The target was ferrous iron transport protein A from Clostridia, a small protein involved in bacterial iron uptake. The site lay across its strands and adjoining loops, with helices contributing further side chains.

Target sequence: MTVSLDSAPIGVRARVKNISDGNIGKKLMEMGIVPGTEIFVEGMAPLGDPIKISVRGYKLALRKNEAKRILAEI

Starting binder, 93 residues: SEEEEELEEEYREIIEKILDKEEEAIEEVIDEEEEPEELSEEIKDREIFWDVLWYIYNKYPDIFGDPDEYDIIFDVMWEIILRRIRRYRRRRQ

This is the structural model for those sequences.
Amino acid sequence: MTVSLDSAPIGVRARVKNISDGNIGKKLMEMGIVPGTEIFVEGMAPLGDPIKISVRGYKLALRKNEAKRILAEI
Amino acid sequence: SEEEEELEEEYREIIEKILDKEEEAIEEVIDEEEEPEELSEEIKDREIFWDVLWYIYNKYPDIFGDPDEYDIIFDVMWEIILRRIRRYRRRRQ
């Protein structure tokens, strides 16, 4: 099942399928989020923004609009 | 829009005042973060932002009273808090 990362449940493991083009997508890829990357959704701030993930052995806070750019398979 | 810009400036003033009042507490949050030295500064700054956001949310929940304004509030907080984190970390080095 493929979803944008902002819609993924907390506690799910997801694999990046695609990153939207543009400045936000470029920044995500510079932080190591590229197609094939495995992400674990750690949690969410009380208001849904930002979202904390685990990737490549480290944790990273993403804005909700950044997570919307990440299409992932769960 | 002109209305969104006015609301943004209002929140900017509120958030700046809170961060000025909480400067020492926020510096302690920054000093207590344990991140691998090899990680990029962007990644480290974002993790510190997470902890600062939770501190502000728990102490000043009234700022977050109107869900229709959350996008503006978080855009302002993201900009201002990250700027202060980066400034403090550079001075500390």

On the target, nonpolar and aromatic residues such as M31, P46, P50, Y58 and L60 mixed with charged ones, including K27, K52, R63 and E66. The binder met them mainly through its second and fourth helices. All structures and binding effects described here were computed, and none is an experimental finding.

## Design 1: R46→A

After R46→A in helix 2, the binder was predicted to bind far more loosely than the starting design, which stayed the running best. The arginine had rested against target M31 and L60, hydrogen-bonded to the backbone of A61 and formed a salt bridge with E66, despite the nearby positive charge of K27. Alanine has neither that reach nor that charge, and the mutant could not be placed reliably on the target.

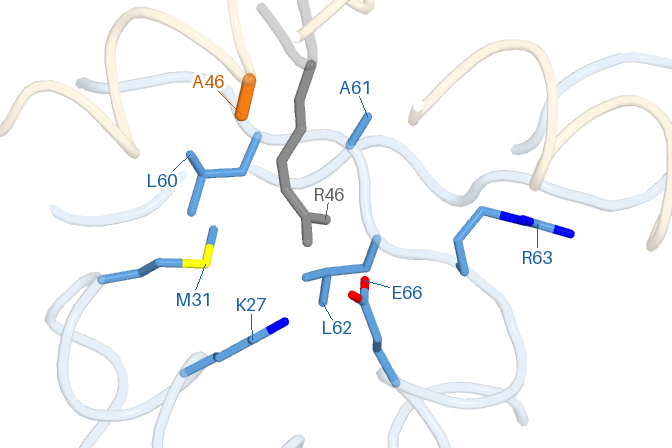
Binder R46→A near target M31, A61 and E66, with the old side chain gray, the new one orange and target residues blue. The close-ups each come from a single predicted structure, whose polar contacts are dashed; the discussion ignores those that don't recur across predictions.

## Design 2: R46→Y

Against the target, R46→Y made for a much worse predicted binder, with no dependable bound structure. Tyrosine offered bulk and a hydroxyl group but no positive charge for target E66, suggesting that filling the space was not enough.

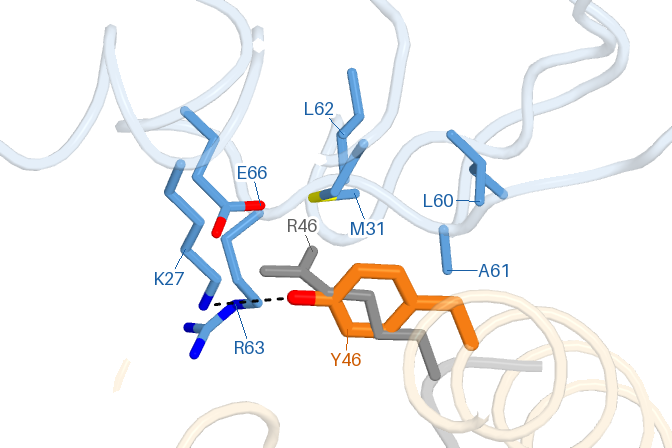
Binder R46→Y with target K27, M31, A61 and E66.

## Design 3: W78→L

When W78→L was applied to helix 4, predicted binding went down sharply. The tryptophan had lain against target R63, and its broad ring is a natural partner for arginine's flat, charged end. Leucine may have lost that pairing or weakened the binder's own packing, but the complex was too uncertain to tell.

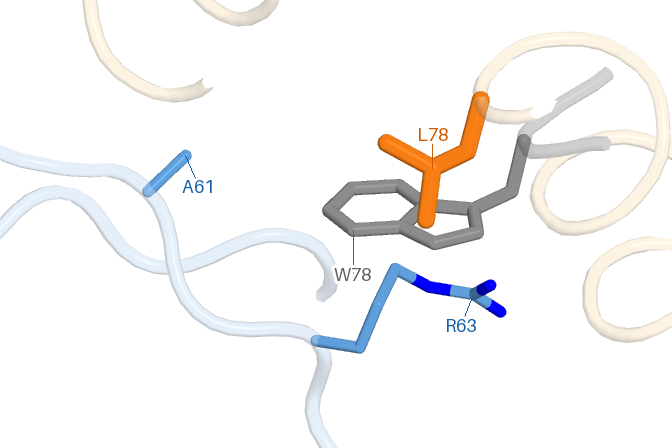
Binder W78→L beside target A61 and R63.

## Design 4: W50→F

For the binder carrying W50→F in helix 2, the computed association was about on par with the running best, and the substitution was not kept. Like tryptophan, phenylalanine touched target M44, A45, P50 and K52, although it traded I51 for A61. Binder W54 also picked up target A45. A smaller aromatic ring apparently covered this largely nonpolar patch adequately.

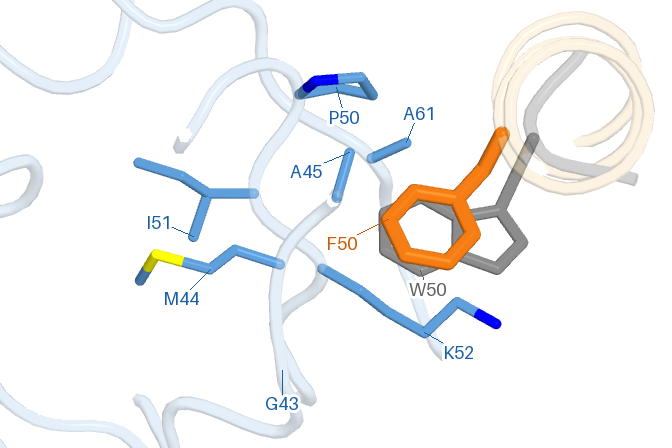
Binder W50→F among target M44, A45, P50, I51, K52 and A61.

## Design 5: R46→W

The R46→W mutant was expected to bind far less avidly than the running best, and no convincing binding arrangement emerged. Tryptophan is large and can donate a hydrogen bond, yet it cannot form arginine's salt bridge to target E66. Its rigid rings may also have fitted poorly beside target M31 and L60.

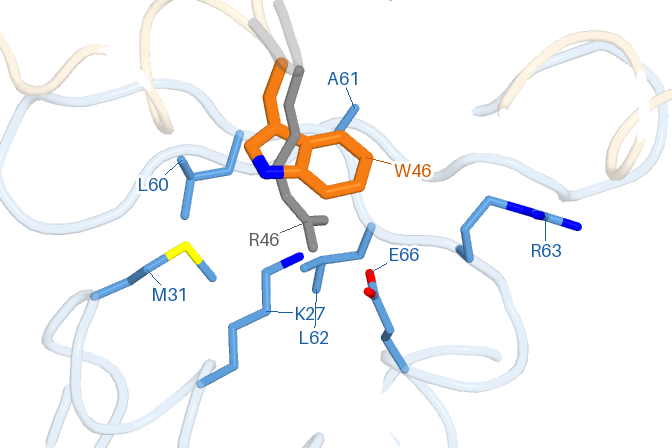
Binder R46→W with target M31, L60, A61 and E66.

## Design 6: L39→F

After L39→F, the binder was predicted to bind more loosely. This loop leucine had leaned on target Y58. Two aromatic rings can pair well, but the mutant had no trustworthy placement, so a poorer fit for phenylalanine was only a possible explanation.

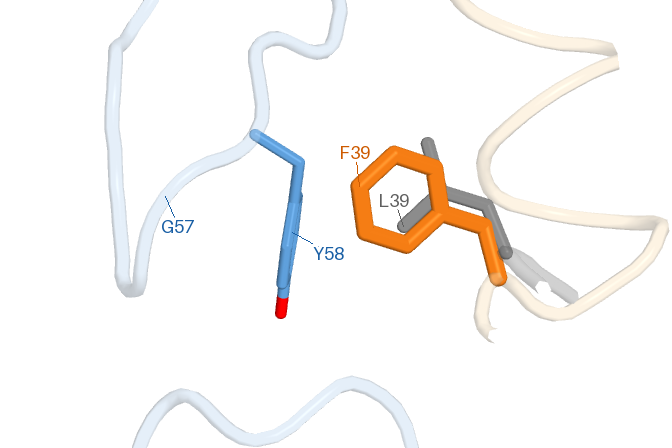
Binder L39→F next to target G57 and Y58.

## Design 7: E47→L

Against the target, E47→L in helix 2 made for a better predicted binder, which became the running best. Glutamate had formed a salt bridge with target K52 and hydrogen bonds to the backbone of L60 and A61. Leucine gave these up but stayed against K59 and L60, while binder W54 gained contact with target A45. Burying a charge means stripping away its water, and glutamate's polar bonds may not have repaid that cost.

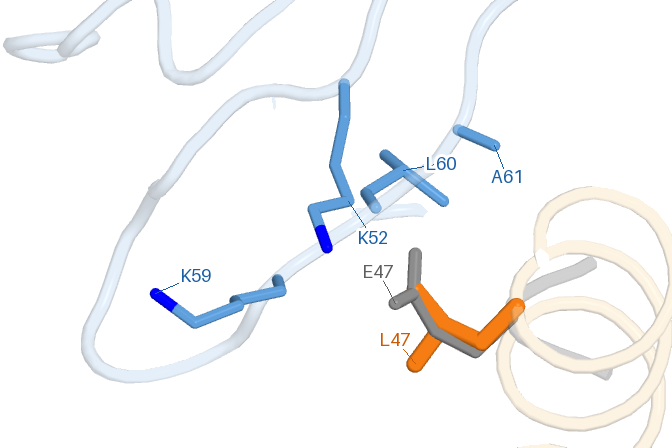
Binder E47→L with target K52, K59, L60 and A61.

## Design 8: L47→K

When L47→K was applied to the new running best, computed binding fell steeply. Leucine's snug position against target K59 and L60 gave way to a poorly defined complex. Lysine plausibly brought back the cost of burying a charge while adding repulsion from target K52 and K59.

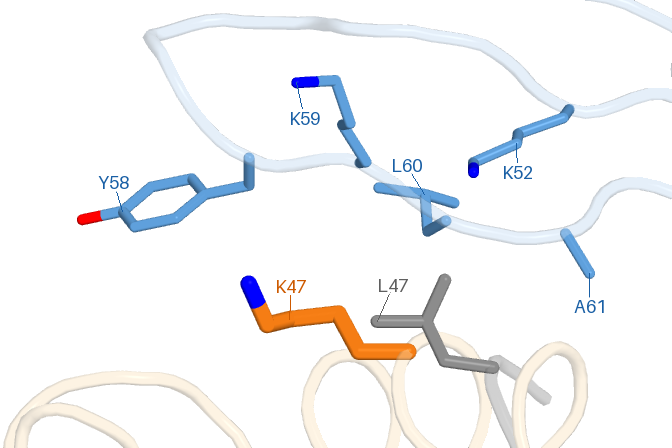
Binder L47→K near target K52, K59 and L60.

## Design 9: W78→F

For the binder carrying W78→F, the modelled association was strongly disfavored relative to the running best. Phenylalanine could in principle have lain against target R63 as tryptophan had, but no reliable complex supported that. Together with the leucine result, this suggested that tryptophan's size or shape mattered beyond being nonpolar or aromatic.

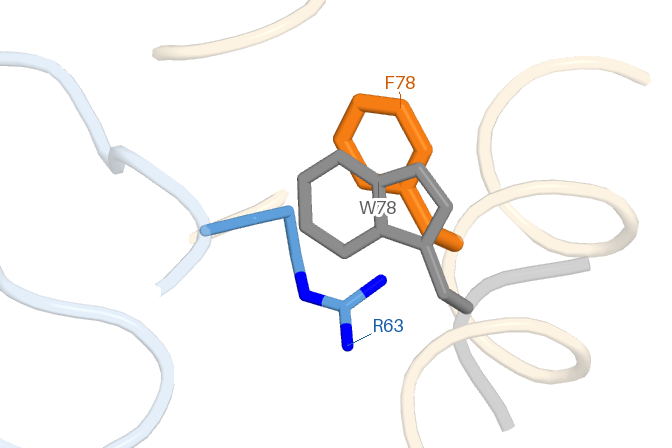
Binder W78→F beside target R63.

## Design 10: F74→L

The F74→L mutant was expected to bind far more avidly than the running best and took its place, carrying E47→L along. In helix 4, phenylalanine had touched target L47 and D49, whereas leucine settled against R63.

Other contacts moved too. Binder Y70 gained packing and a backbone hydrogen bond at target P46, binder W50 reached target A61, and binder F64 left target L47. The smaller side chain may have let its neighbors seat better around this target loop.

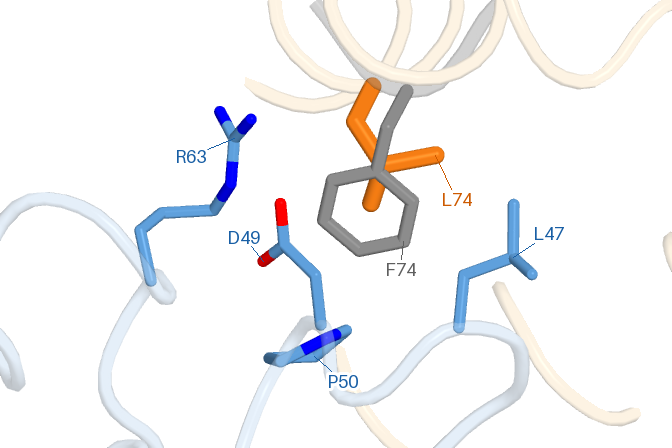
Binder F74→L among target L47, D49, P50 and R63.

## Design 11: I43→A

After I43→A in helix 2, the binder was predicted to hold on much more loosely. Isoleucine had spanned target M31, Y58 and L60, but alanine reached only M31. Binder E42 also lost its salt bridge to target K27, and binder L47 lost target L60. New contacts from binder P36 and E38 to target Y58 apparently could not make up for an underfilled hydrophobic patch.

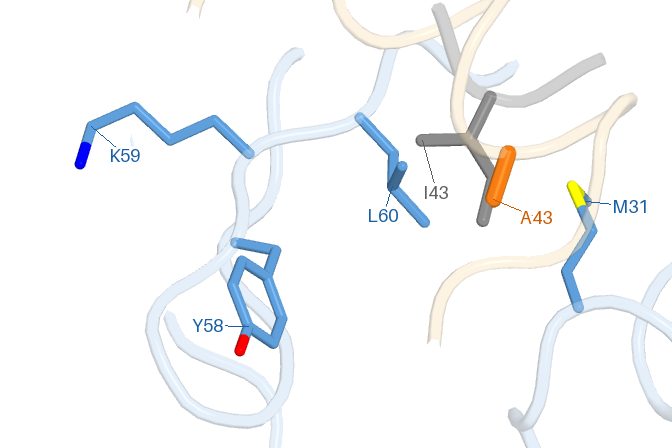
Binder I43→A with target M31, Y58 and L60.

## Design 12: R46→Y

Tried on the binder with both new leucines, R46→Y again made for a far worse predicted binder, with no clear position on the target. Arginine had still been touching target M31 and bonding to A61 and E66, so the gains elsewhere had seemingly not made it dispensable.

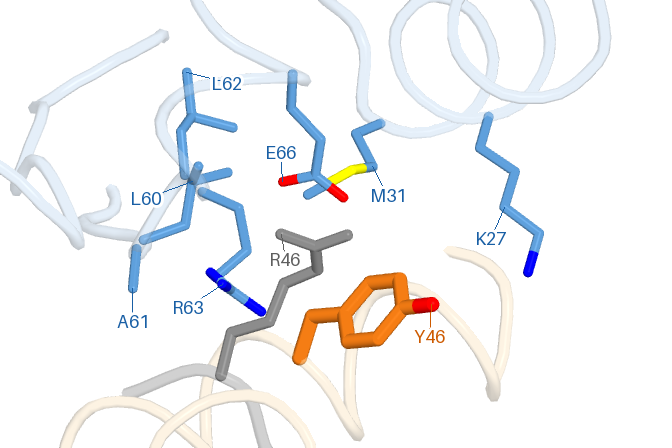
Binder R46→Y near target M31, A61 and E66.

## Design 13: L47→K

When L47→K was applied with F74→L in place, predicted binding again dropped a long way. This time the contacts could be read: lysine kept target K59 but lost L60. Binder I43 also lost target L60, and the salt bridge from binder E42 to target K27 disappeared. Although binder R46 now reached L60, the pattern suggested that a charge disturbed this nonpolar cluster.

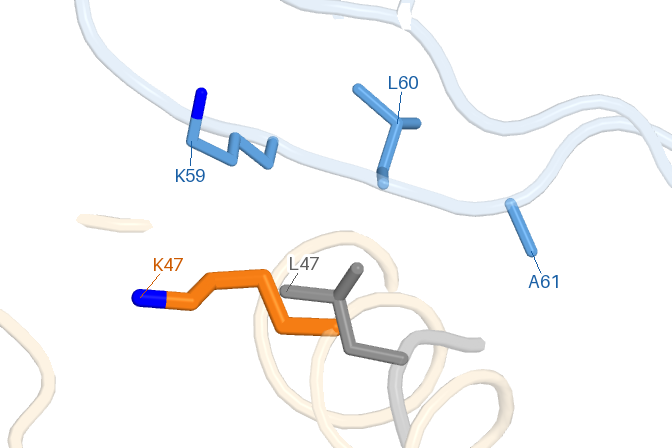
Binder L47→K beside target K59, L60 and A61.

## Design 14: Y57→V

For the binder carrying Y57→V in helix 2, the computed association was heavily disfavored relative to the running best. Tyrosine had rested on target P46, while valine made no lasting contact with the target. Aromatic rings stack well on proline, and valine was probably too short to do the job. It is also less comfortable in a helix.

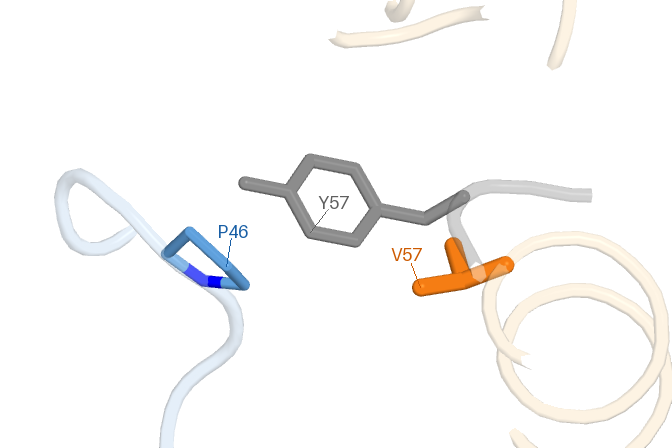
Binder Y57→V next to target P46.

## Design 15: W78→E

The W78→E mutant was expected to bind much less avidly than the running best. By now the tryptophan had no persistent target contact, whereas glutamate touched target R63 and formed a salt bridge with it. These local contacts did not explain the loss. Binder I43 did part from target L60, and tryptophan may have supported the binder's shape in a way that leucine, phenylalanine and glutamate could not.

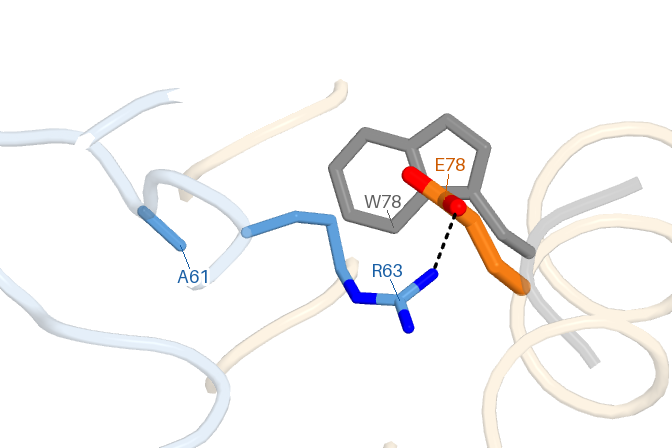
Binder W78→E with target A61 and R63.

## Design 16: W50→A

After W50→A, the binder was predicted to bind far more loosely. Tryptophan had covered target M44, A45, P50, I51, K52 and A61, while alanine only grazed K52, L60 and A61. Binder Y70 also lost its hold on target P46. Since phenylalanine had been tolerated earlier, this patch appeared to need a broad side chain.

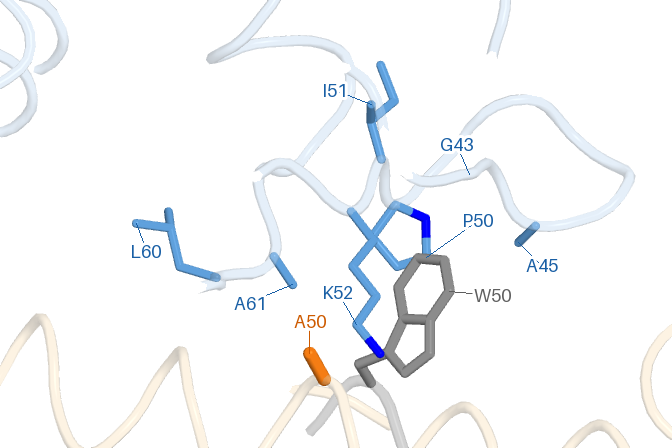
Binder W50→A among target A45, P50, I51, K52 and A61.

## What this target wants from a binder

The best overall was design 10, combining E47→L and F74→L. It was predicted to bind far better than the start, with a confidently modelled interface.

Final binder sequence: SEEEEELEEEYREIIEKILDKEEEAIEEVIDEEEEPEELSEEIKDRLIFWDVLWYIYNKYPDIFGDPDEYDIILDVMWEIILRRIRRYRRRRQ

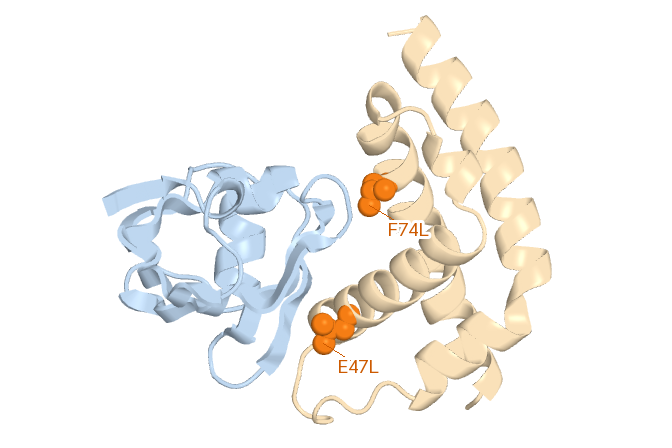
The final complex, with the target pale blue, the binder pale orange and the side chains from E47→L and F74→L as orange spheres.

The predictions favored an interface carried by binder helix 2, with arginine at 46 reaching target E66 and the A61 backbone. They favored substantial aliphatic side chains at binder 43 and 47 around target L60, a large aromatic at 50 over target M44, A45 and P50, and tyrosine at 57 against target P46. Leucine was preferred to phenylalanine both at binder 39, beside target Y58, and at 74, beside target R63. In helix 4, binder Y70 held the target loop around P46 and D75 paired with target R63, though neither was varied, and W78 was best left alone even without a lasting target contact.

The predictions argued against replacing binder R46 with a neutral residue, putting a charge at 47, or cutting 43, 50 or 57 down to a small side chain. Salt bridges alone were a poor guide: predicted binding improved when the one at binder 47 was removed, and fell when one was added at 78.